# A nanobody against a Chloroflexota glutaredoxin family protein

The nanobody covers a patch of helix, strands and loops on its target, a glutaredoxin family protein from Chloroflexota. This surface mixes hydrophobic side chains with aspartates, tyrosines and a lysine. Every structure and binding effect described here is predicted, and none is measured.

Target sequence: MGCKCVGNMDIAIYGDQASPEVKEAQAFFERKGVAYDLYLMSQPGILQKMADLSGQTDRPVIVVNDRVFVGFDRAEMESAVSSLVFE

Starting nanobody: DVQLVESGGGVVQPGGSLRLSCVASGYTGSPLLTGWYRQAPGKEREKVAHILSGGSTDYADSAKGRFTISRDESKNTVYLQMNSLRPEDTAAYYCRALGRRGPDDYWGQGTLVTVSS

Backbone model:
């Protein structure tokens, strides 16, 4: 069983697993059928990485290739994922 | 695997300029963030400047207006142009890269900058 990689998709979610926005982001990417990684604030270095990437740690940080998003906004995520598909 | 090699450090007089270079190798893609940090003797390591893969930059207050971070993608190199140097800029300067995978956090060996009369 191998990894199914379609297009140029590099997606990661940084945050707290209990966060509603993290759960919304996970559900969004899963419904779209896109692979993503989840990195938890409880893991060493992840909190600081969130702060370095986004300037804050109160909301999740979502990375889609070269774009960094703070929190989950469905319209922004739809736009970001759509541009990956049209590559 | 991943290596960051700094160069360009040295001794300069106050008011002088230096350009630091950080050459990256071993990446299978571009890092999310590349940056410069510094540590003066007896002090904690502090941020100087960051550049994100999308091009956004961020500077510590001590660097604003005097230092510029830039990237040459064709050479896998990130630069720190330091102008109007002061004795308090004396420190070891380190290149740092945050990779695309969660645990990827890499540091170079550092290059020494001394600002002295």
């Amino acid at each position: 069983m191998g990894c199914k990689c379609v297009g140029n998709m590099d997606i990661a979610i940084y945050g707290d697993q209990a966060s509603p926005e993290v759960k919304e982001a996970q559900a969004f990417f899963e419904r779209k059928g896109v692979a993503y990684d989840l990195y938890l604030m409880s893991q060493p270095g992840i909190l600081q990485k969130m702060a370095d990437l986004s300037g804050q740690t109160d909301r999740p940080v979502i990375v889609v290739n070269d774009r960094v998003f703070v929190g989950f906004d469905r319209a922004e995520m739809e736009s970001a994922v759509s541009s990956l598909v049209f590559e | 695997d991943v290596q960051l090699v700094e160069s360009g450090g040295g001794v300069v007089q106050p008011g002088g300029s230096l350009r630091l270079s950080c050459v990256a190798s071993g990446y299978t893609g571009s890092p999310l963030l590349t940056g410069w940090y510094r540590q003066a003797p007896g002090k904690e390591r502090e941020k100087v400047a960051h550049i994100l893969s999308g091009g956004s930059t961020d500077y510590a207050d001590s660097a604003k207006g005097r230092f510029t971070i830039s990237r040459d993608e064709s050479k896998n190199t990130v630069y720190l142009q330091m102008n109007s140097l002061r004795p308090e800029d004396t420190a070891a300067y380190y290149c740092r890269a945050l990779g695309r995978r969660g645990p990827d956090d890499y540091w170079g060996q550092g290059t020494l900058v001394t600002v002295s009369s």

Residues are numbered sequentially along each chain, not by an antibody scheme. In the starting model, the binder's CDR1 loop rests on target D52, L53 and V63, CDR2 meets target D52 and D66, and CDR3 reaches from target K49 and D52 across to Y39, D10 and D66. Each candidate makes two changes to the parent sequence, meaning the best binder so far.

## CDR3 and CDR1 around target D10, K49 and D66

The first candidate combines G99D and R100S. Binder G99 makes a backbone hydrogen bond to target K49, while R100 forms salt bridges with target D10 and D66. The variant is predicted to bind much worse, and the model finds no reliable placement for it. Removing a positive charge and adding a negative one near aspartates may be responsible.

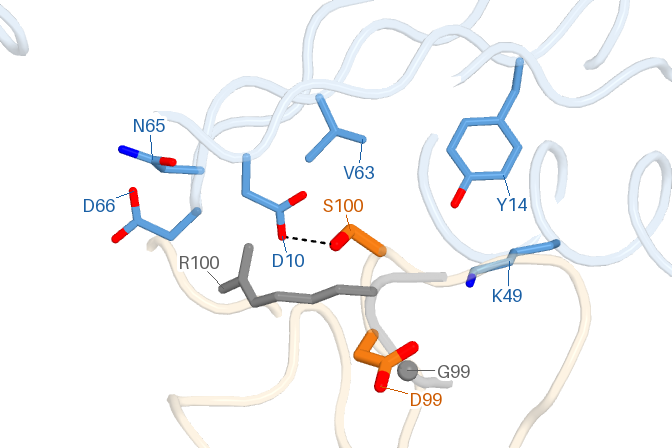
G99D and R100S near target D10, K49 and D66, with old side chains gray, new ones orange and target residues blue. The close-ups each come from a single predicted structure, whose polar contacts are dashed; the text counts only contacts that most of the models share.

Next, G99D is paired with L33E, which replaces a leucine lying against target D52 and L53. If tested, this candidate is expected to come out far behind the parent sequence. No dependable complex emerges. Glutamate could repel target D52, although G99D, shared with the previous candidate, could explain both losses.

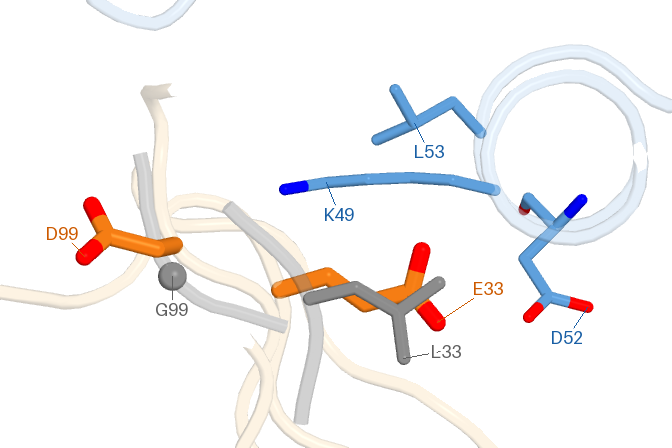
L33E and G99D beside target K49, D52 and L53.

S30R changes a serine that grazes target D66, and R100K changes the arginine bridging target D10 and D66. Modeling suggests that the binder gains affinity, and both changes enter the parent sequence. R30 now rests against target D66, while K100 keeps the salt bridge to target D10, contacts V63 and N65, and makes a backbone hydrogen bond to Y14. Binder L32 also gains contact with target D66 and V68, and binder R101 bonds to target Y14. The loops may simply seat better, though neither change can be credited alone.

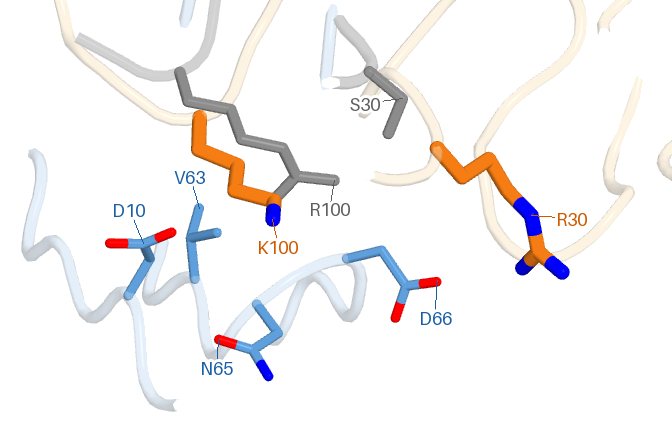
S30R and R100K with target D10, V63, N65 and D66.

L32K replaces the leucine nestled against target L53, V63, D66 and V68, and G102L replaces a glycine with backbone hydrogen bonds to target Y14, Y39 and K49. In the prediction, this form performs far worse than the parent sequence. Its placement is uncertain. Burying a charge among hydrophobic residues is probably costly, and leucine may also crowd CDR3.

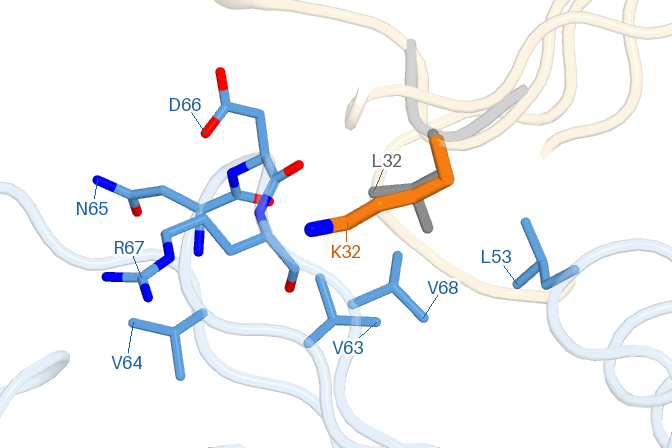
L32K laid onto the parent's pose, near target L53, V63, D66 and V68.

S53R changes a CDR2 serine that hydrogen-bonds to the backbone of target D66, and K100Q changes the lysine paired with target D10. The computed result is much weaker binding. R53 bonds to the backbone of target N65 instead, and Q100 touches target D10 and A12 without a salt bridge. Binder R30 and L32 lose target D66, and L32 also loses target V68, so a shift of CDR1 may contribute.

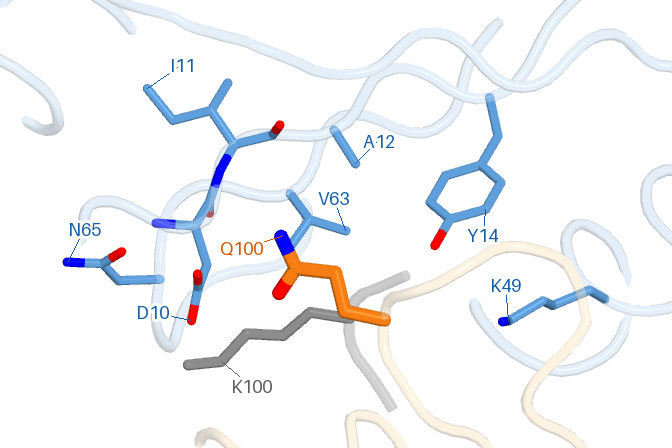
K100Q among target D10, A12, Y14, V63 and N65.

R30H alters the arginine resting on target D66, while G102L again replaces the glycine bonded to target Y14, Y39 and K49. This variant is predicted to bind far worse. The model cannot settle on a complex, and with both G102L candidates faring alike, suspicion falls on the loss of glycine.

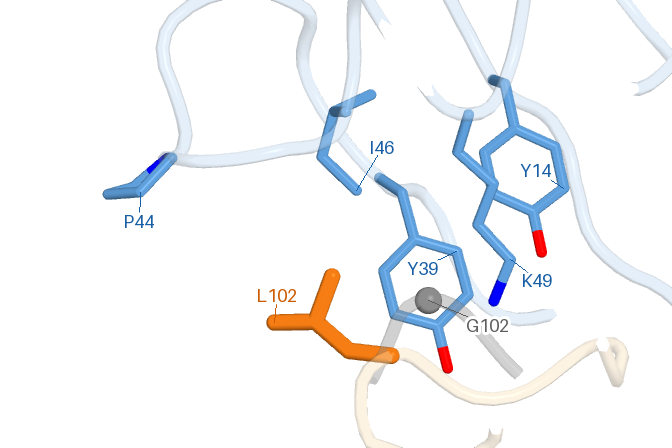
G102L near target Y14, Y39, I46 and K49.

G99L and G102W replace both CDR3 glycines, each of which has a backbone hydrogen bond to target K49. In a test, the pair would be expected to fall far behind the parent sequence. No trustworthy arrangement is found. Glycine allows tight turns and close approach, which this loop may need to present its backbone.

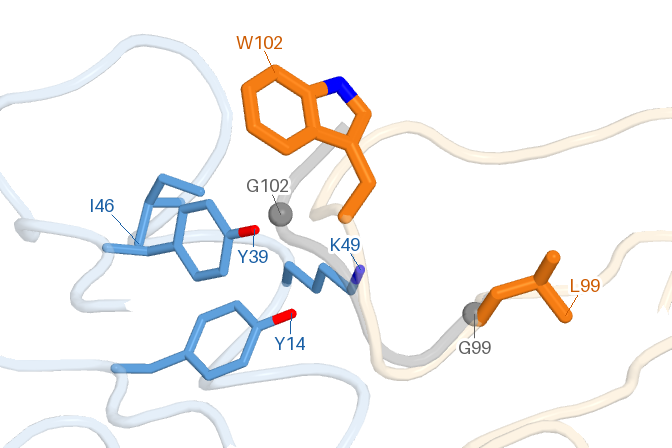
G99L and G102W laid onto the parent's pose, with target Y14, Y39, I46 and K49.

Another candidate joins G99L, at the glycine bonded to target K49, with K100R, at the lysine touching target D10, V63 and N65. Modeling suggests a large loss of affinity, with no clear binding position. Since other designs with R100 do dock, G99L is the likelier reason this one does not.

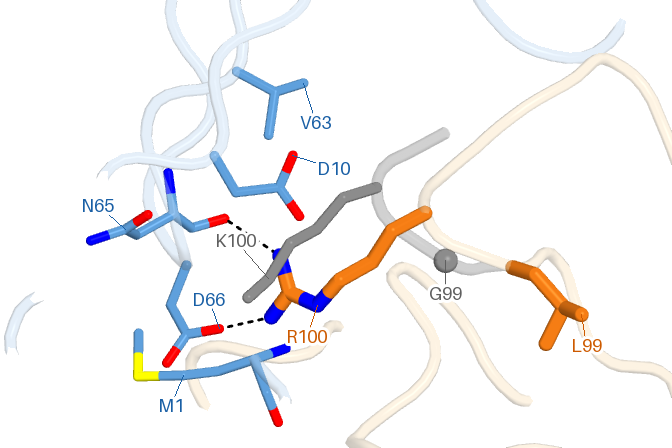
G99L and K100R with target D10, V63, N65 and D66.

## Around target D52 and L53

L33I changes the leucine against target D52 and L53, and K100R again replaces the lysine paired with target D10. This form is modeled to perform far worse than the parent sequence. I33 retains only target L53, and R100 bonds to the backbone of target N65 but lacks the salt bridge. Binder R30 loses its contact with target D66 and binder S53 its hydrogen bond there, suggesting that even conservative changes can unsettle neighboring loops.

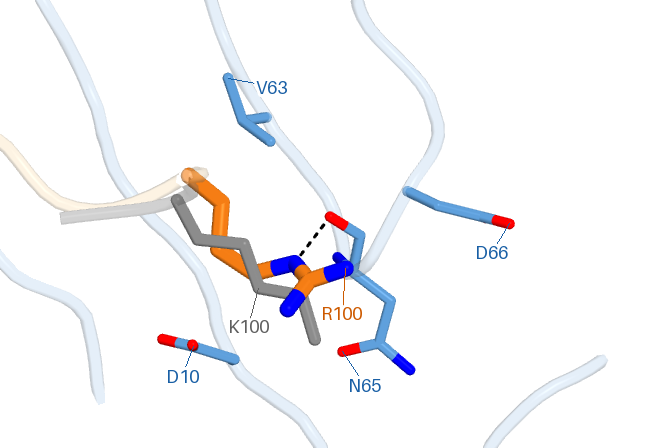
K100R beside target D10, V63, N65 and D66.

R30S returns the arginine on target D66 to serine, and L52Y changes a binder leucine that only brushes target D52 and L53. Computed binding is much weaker. S30 has no lasting contact, Y52 remains marginal, and binder L33 loses target D52. The tyrosine apparently offers nothing to offset those losses.

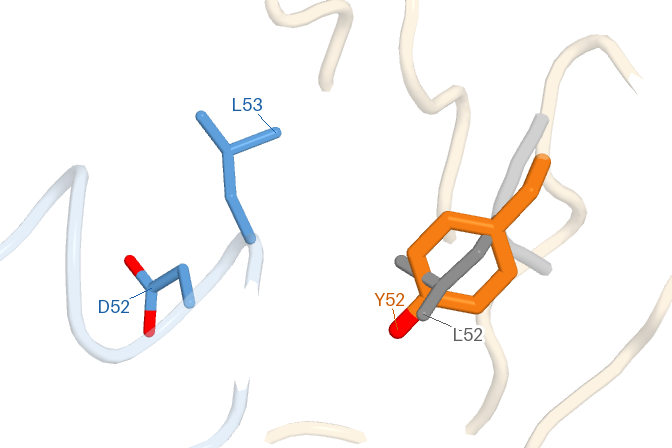
Binder change L52Y next to target D52 and L53.

L32Q replaces the leucine on target L53, V63, D66 and V68, while R96Y replaces the arginine that forms a salt bridge with target D52. The variant is predicted to bind much worse and has no reliable docking position. Losing either the hydrophobic contact or the charge pair could account for this.

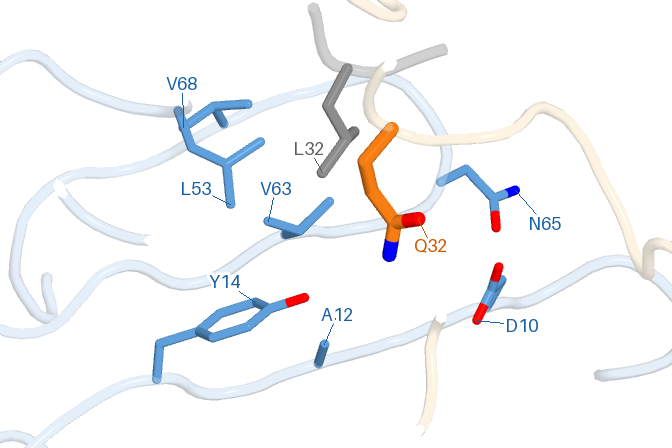
L32Q with target L53, V63 and V68.

## The target strands around A12 and Y39

R30I changes the arginine on target D66, and K100W changes the lysine contacting target D10, V63 and N65. If tested, this candidate is expected to come out far ahead, and it becomes the parent sequence. I30 hardly reaches target D66, whereas W100 lies across target D10, I11, A12 and D37 and keeps the backbone hydrogen bond to Y14. The broad ring plausibly gains more from covering the strands than the salt bridge supplied, though its effect is not separated from that of R30I.

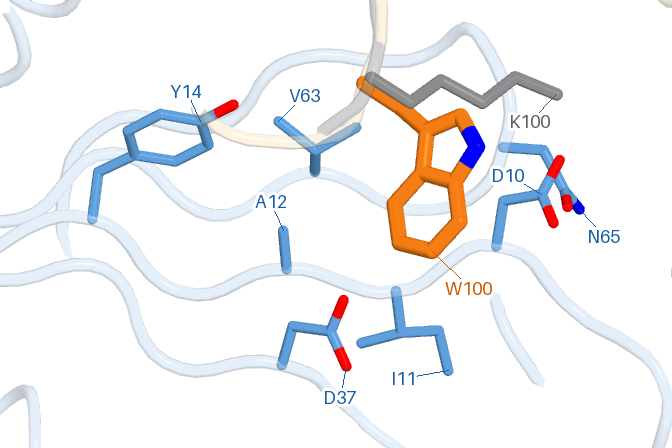
K100W with target D10, I11, A12, Y14 and D37.

T28A alters a threonine with no persistent target contact, and P103S alters a proline resting on target Y39. Modeling suggests that the binder loses much of its affinity, and no convincing complex forms. Proline may both supply contact and hold CDR3 in shape, but an indirect effect of T28A remains possible.

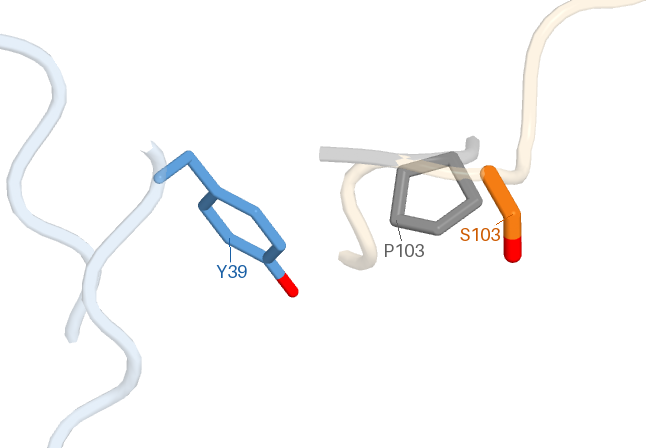
P103S beside target Y39.

L33M replaces a leucine touching target D52, and W100R replaces the tryptophan spanning target D10, I11, A12 and D37. This form is predicted to perform far worse than the parent sequence. M33 only skims target L53, R100 forms salt bridges with target D10 and D66, and binder P103 leaves target Y39. Charge pairing seems a poor substitute for the ring's coverage, although methionine may share the blame.

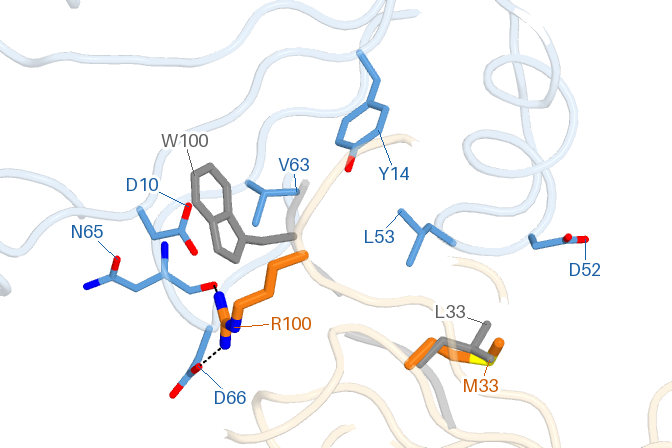
L33M and W100R with target D10, D52, L53 and D66.

## CDR3 along the target helix and Y14

G54E changes a CDR2 glycine with no regular target contact, and L98Y changes a leucine against target K49 and L53. The computed result is tighter binding, and both changes pass into the parent sequence. Y98 keeps the leucine's contacts and adds packing and a hydrogen bond with target D52, which binder H50 now touches too. E54 still makes no steady contact, so tyrosine is the more plausible contributor, though it is never tried alone.

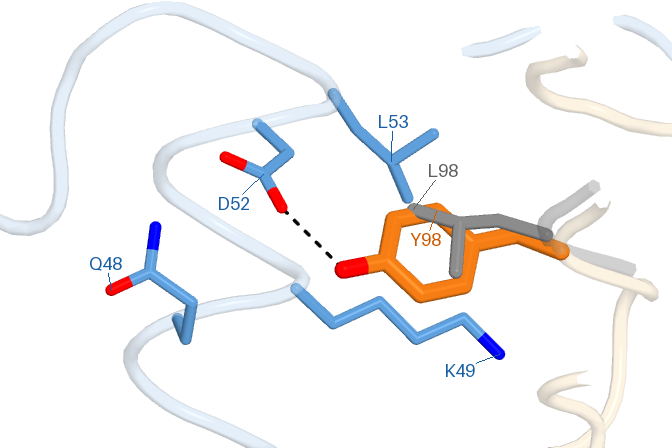
L98Y with target Q48, K49, D52 and L53.

Y98A replaces that tyrosine on target K49, D52 and L53, and R101K replaces an arginine with backbone hydrogen bonds to target Y14 and K49. The variant is predicted to bind far worse. A98 scarcely reaches target K49, K101 loses the bond to target Y14, and binder S53 no longer rests on target D66. Alanine is probably too small to cover the helix, and lysine may shift the loop.

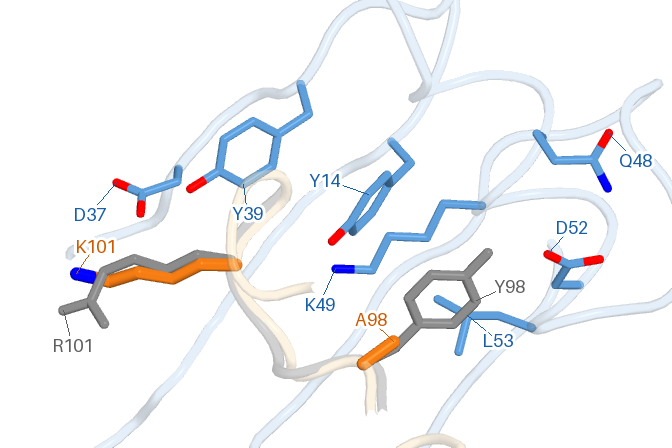
Y98A and R101K near target Y14, K49, D52 and L53.

I30M changes an isoleucine at the fringe of target D66, and G102F changes the glycine bonded to target Y14 and K49. A test would be expected to place this candidate far behind the parent sequence. F102 keeps those bonds and adds contacts with target Y14, Y39, G45 and I46. However, backbone hydrogen bonds from binder R101 to target Y14 and from binder D104 to target K49 disappear. The ring may gain its contacts by displacing the surrounding loop.

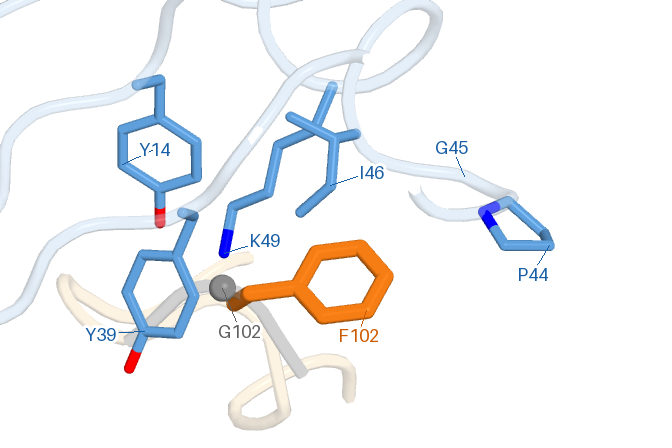
G102F among target Y14, Y39, G45, I46 and K49.

W100D replaces the tryptophan covering target D10, I11, A12 and D37, and R101Y replaces the arginine bonded to target Y14 and K49. Modeling suggests a large drop in affinity, leaving the binder's position unresolved. Aspartate gives up the ring and would sit near target D10 and D37, a likely penalty whatever R101Y contributes.

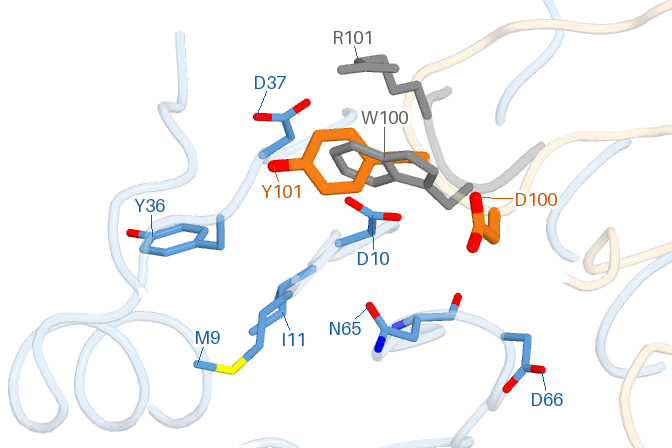
W100D and R101Y laid onto the parent's pose, near target D10, I11, D37 and D66.

## The whole interface

The best design carries S30I, G54E, L98Y and R100W relative to the start. It is predicted to bind far better than the starting nanobody, and its interface is modeled with confidence.

Final nanobody: DVQLVESGGGVVQPGGSLRLSCVASGYTGIPLLTGWYRQAPGKEREKVAHILSEGSTDYADSAKGRFTISRDESKNTVYLQMNSLRPEDTAAYYCRAYGWRGPDDYWGQGTLVTVSS

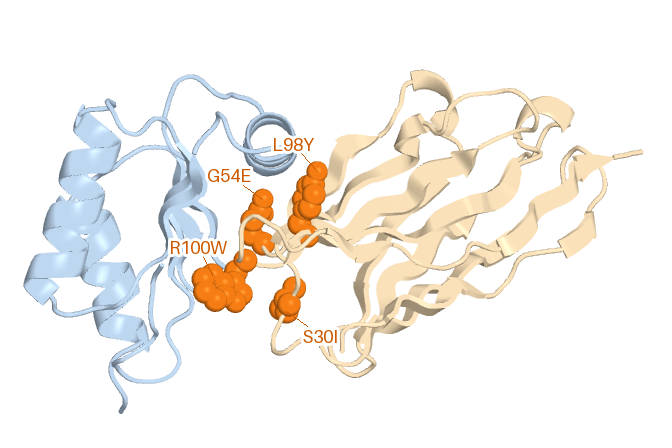
The final complex, with the target pale blue, the binder pale orange and side chains that differ from the start as orange spheres.

Because changes come in pairs, preferences at single positions are inferences. The predictions favor a CDR3 with two aromatic anchors: tryptophan at binder position 100 over target D10, I11, A12 and D37, and tyrosine at 98 against the helix, hydrogen-bonded to target D52. Around them, binder G99, R101, G102 and D104 make backbone hydrogen bonds to target K49 or Y14, and binder P103 rests on target Y39.

They also favor keeping binder L32 on target L53, V63 and V68, binder L33 and H50 against target D52, binder R96 in its salt bridge with that aspartate, and a small polar binder S53 beside target D66. Binder positions 30 and 54 contribute little direct contact in the final model. The changes to avoid, on these predictions, are larger residues at glycines 99 and 102, polar or charged replacements for leucines 32 and 33, and removal of either aromatic anchor, even in exchange for salt bridges.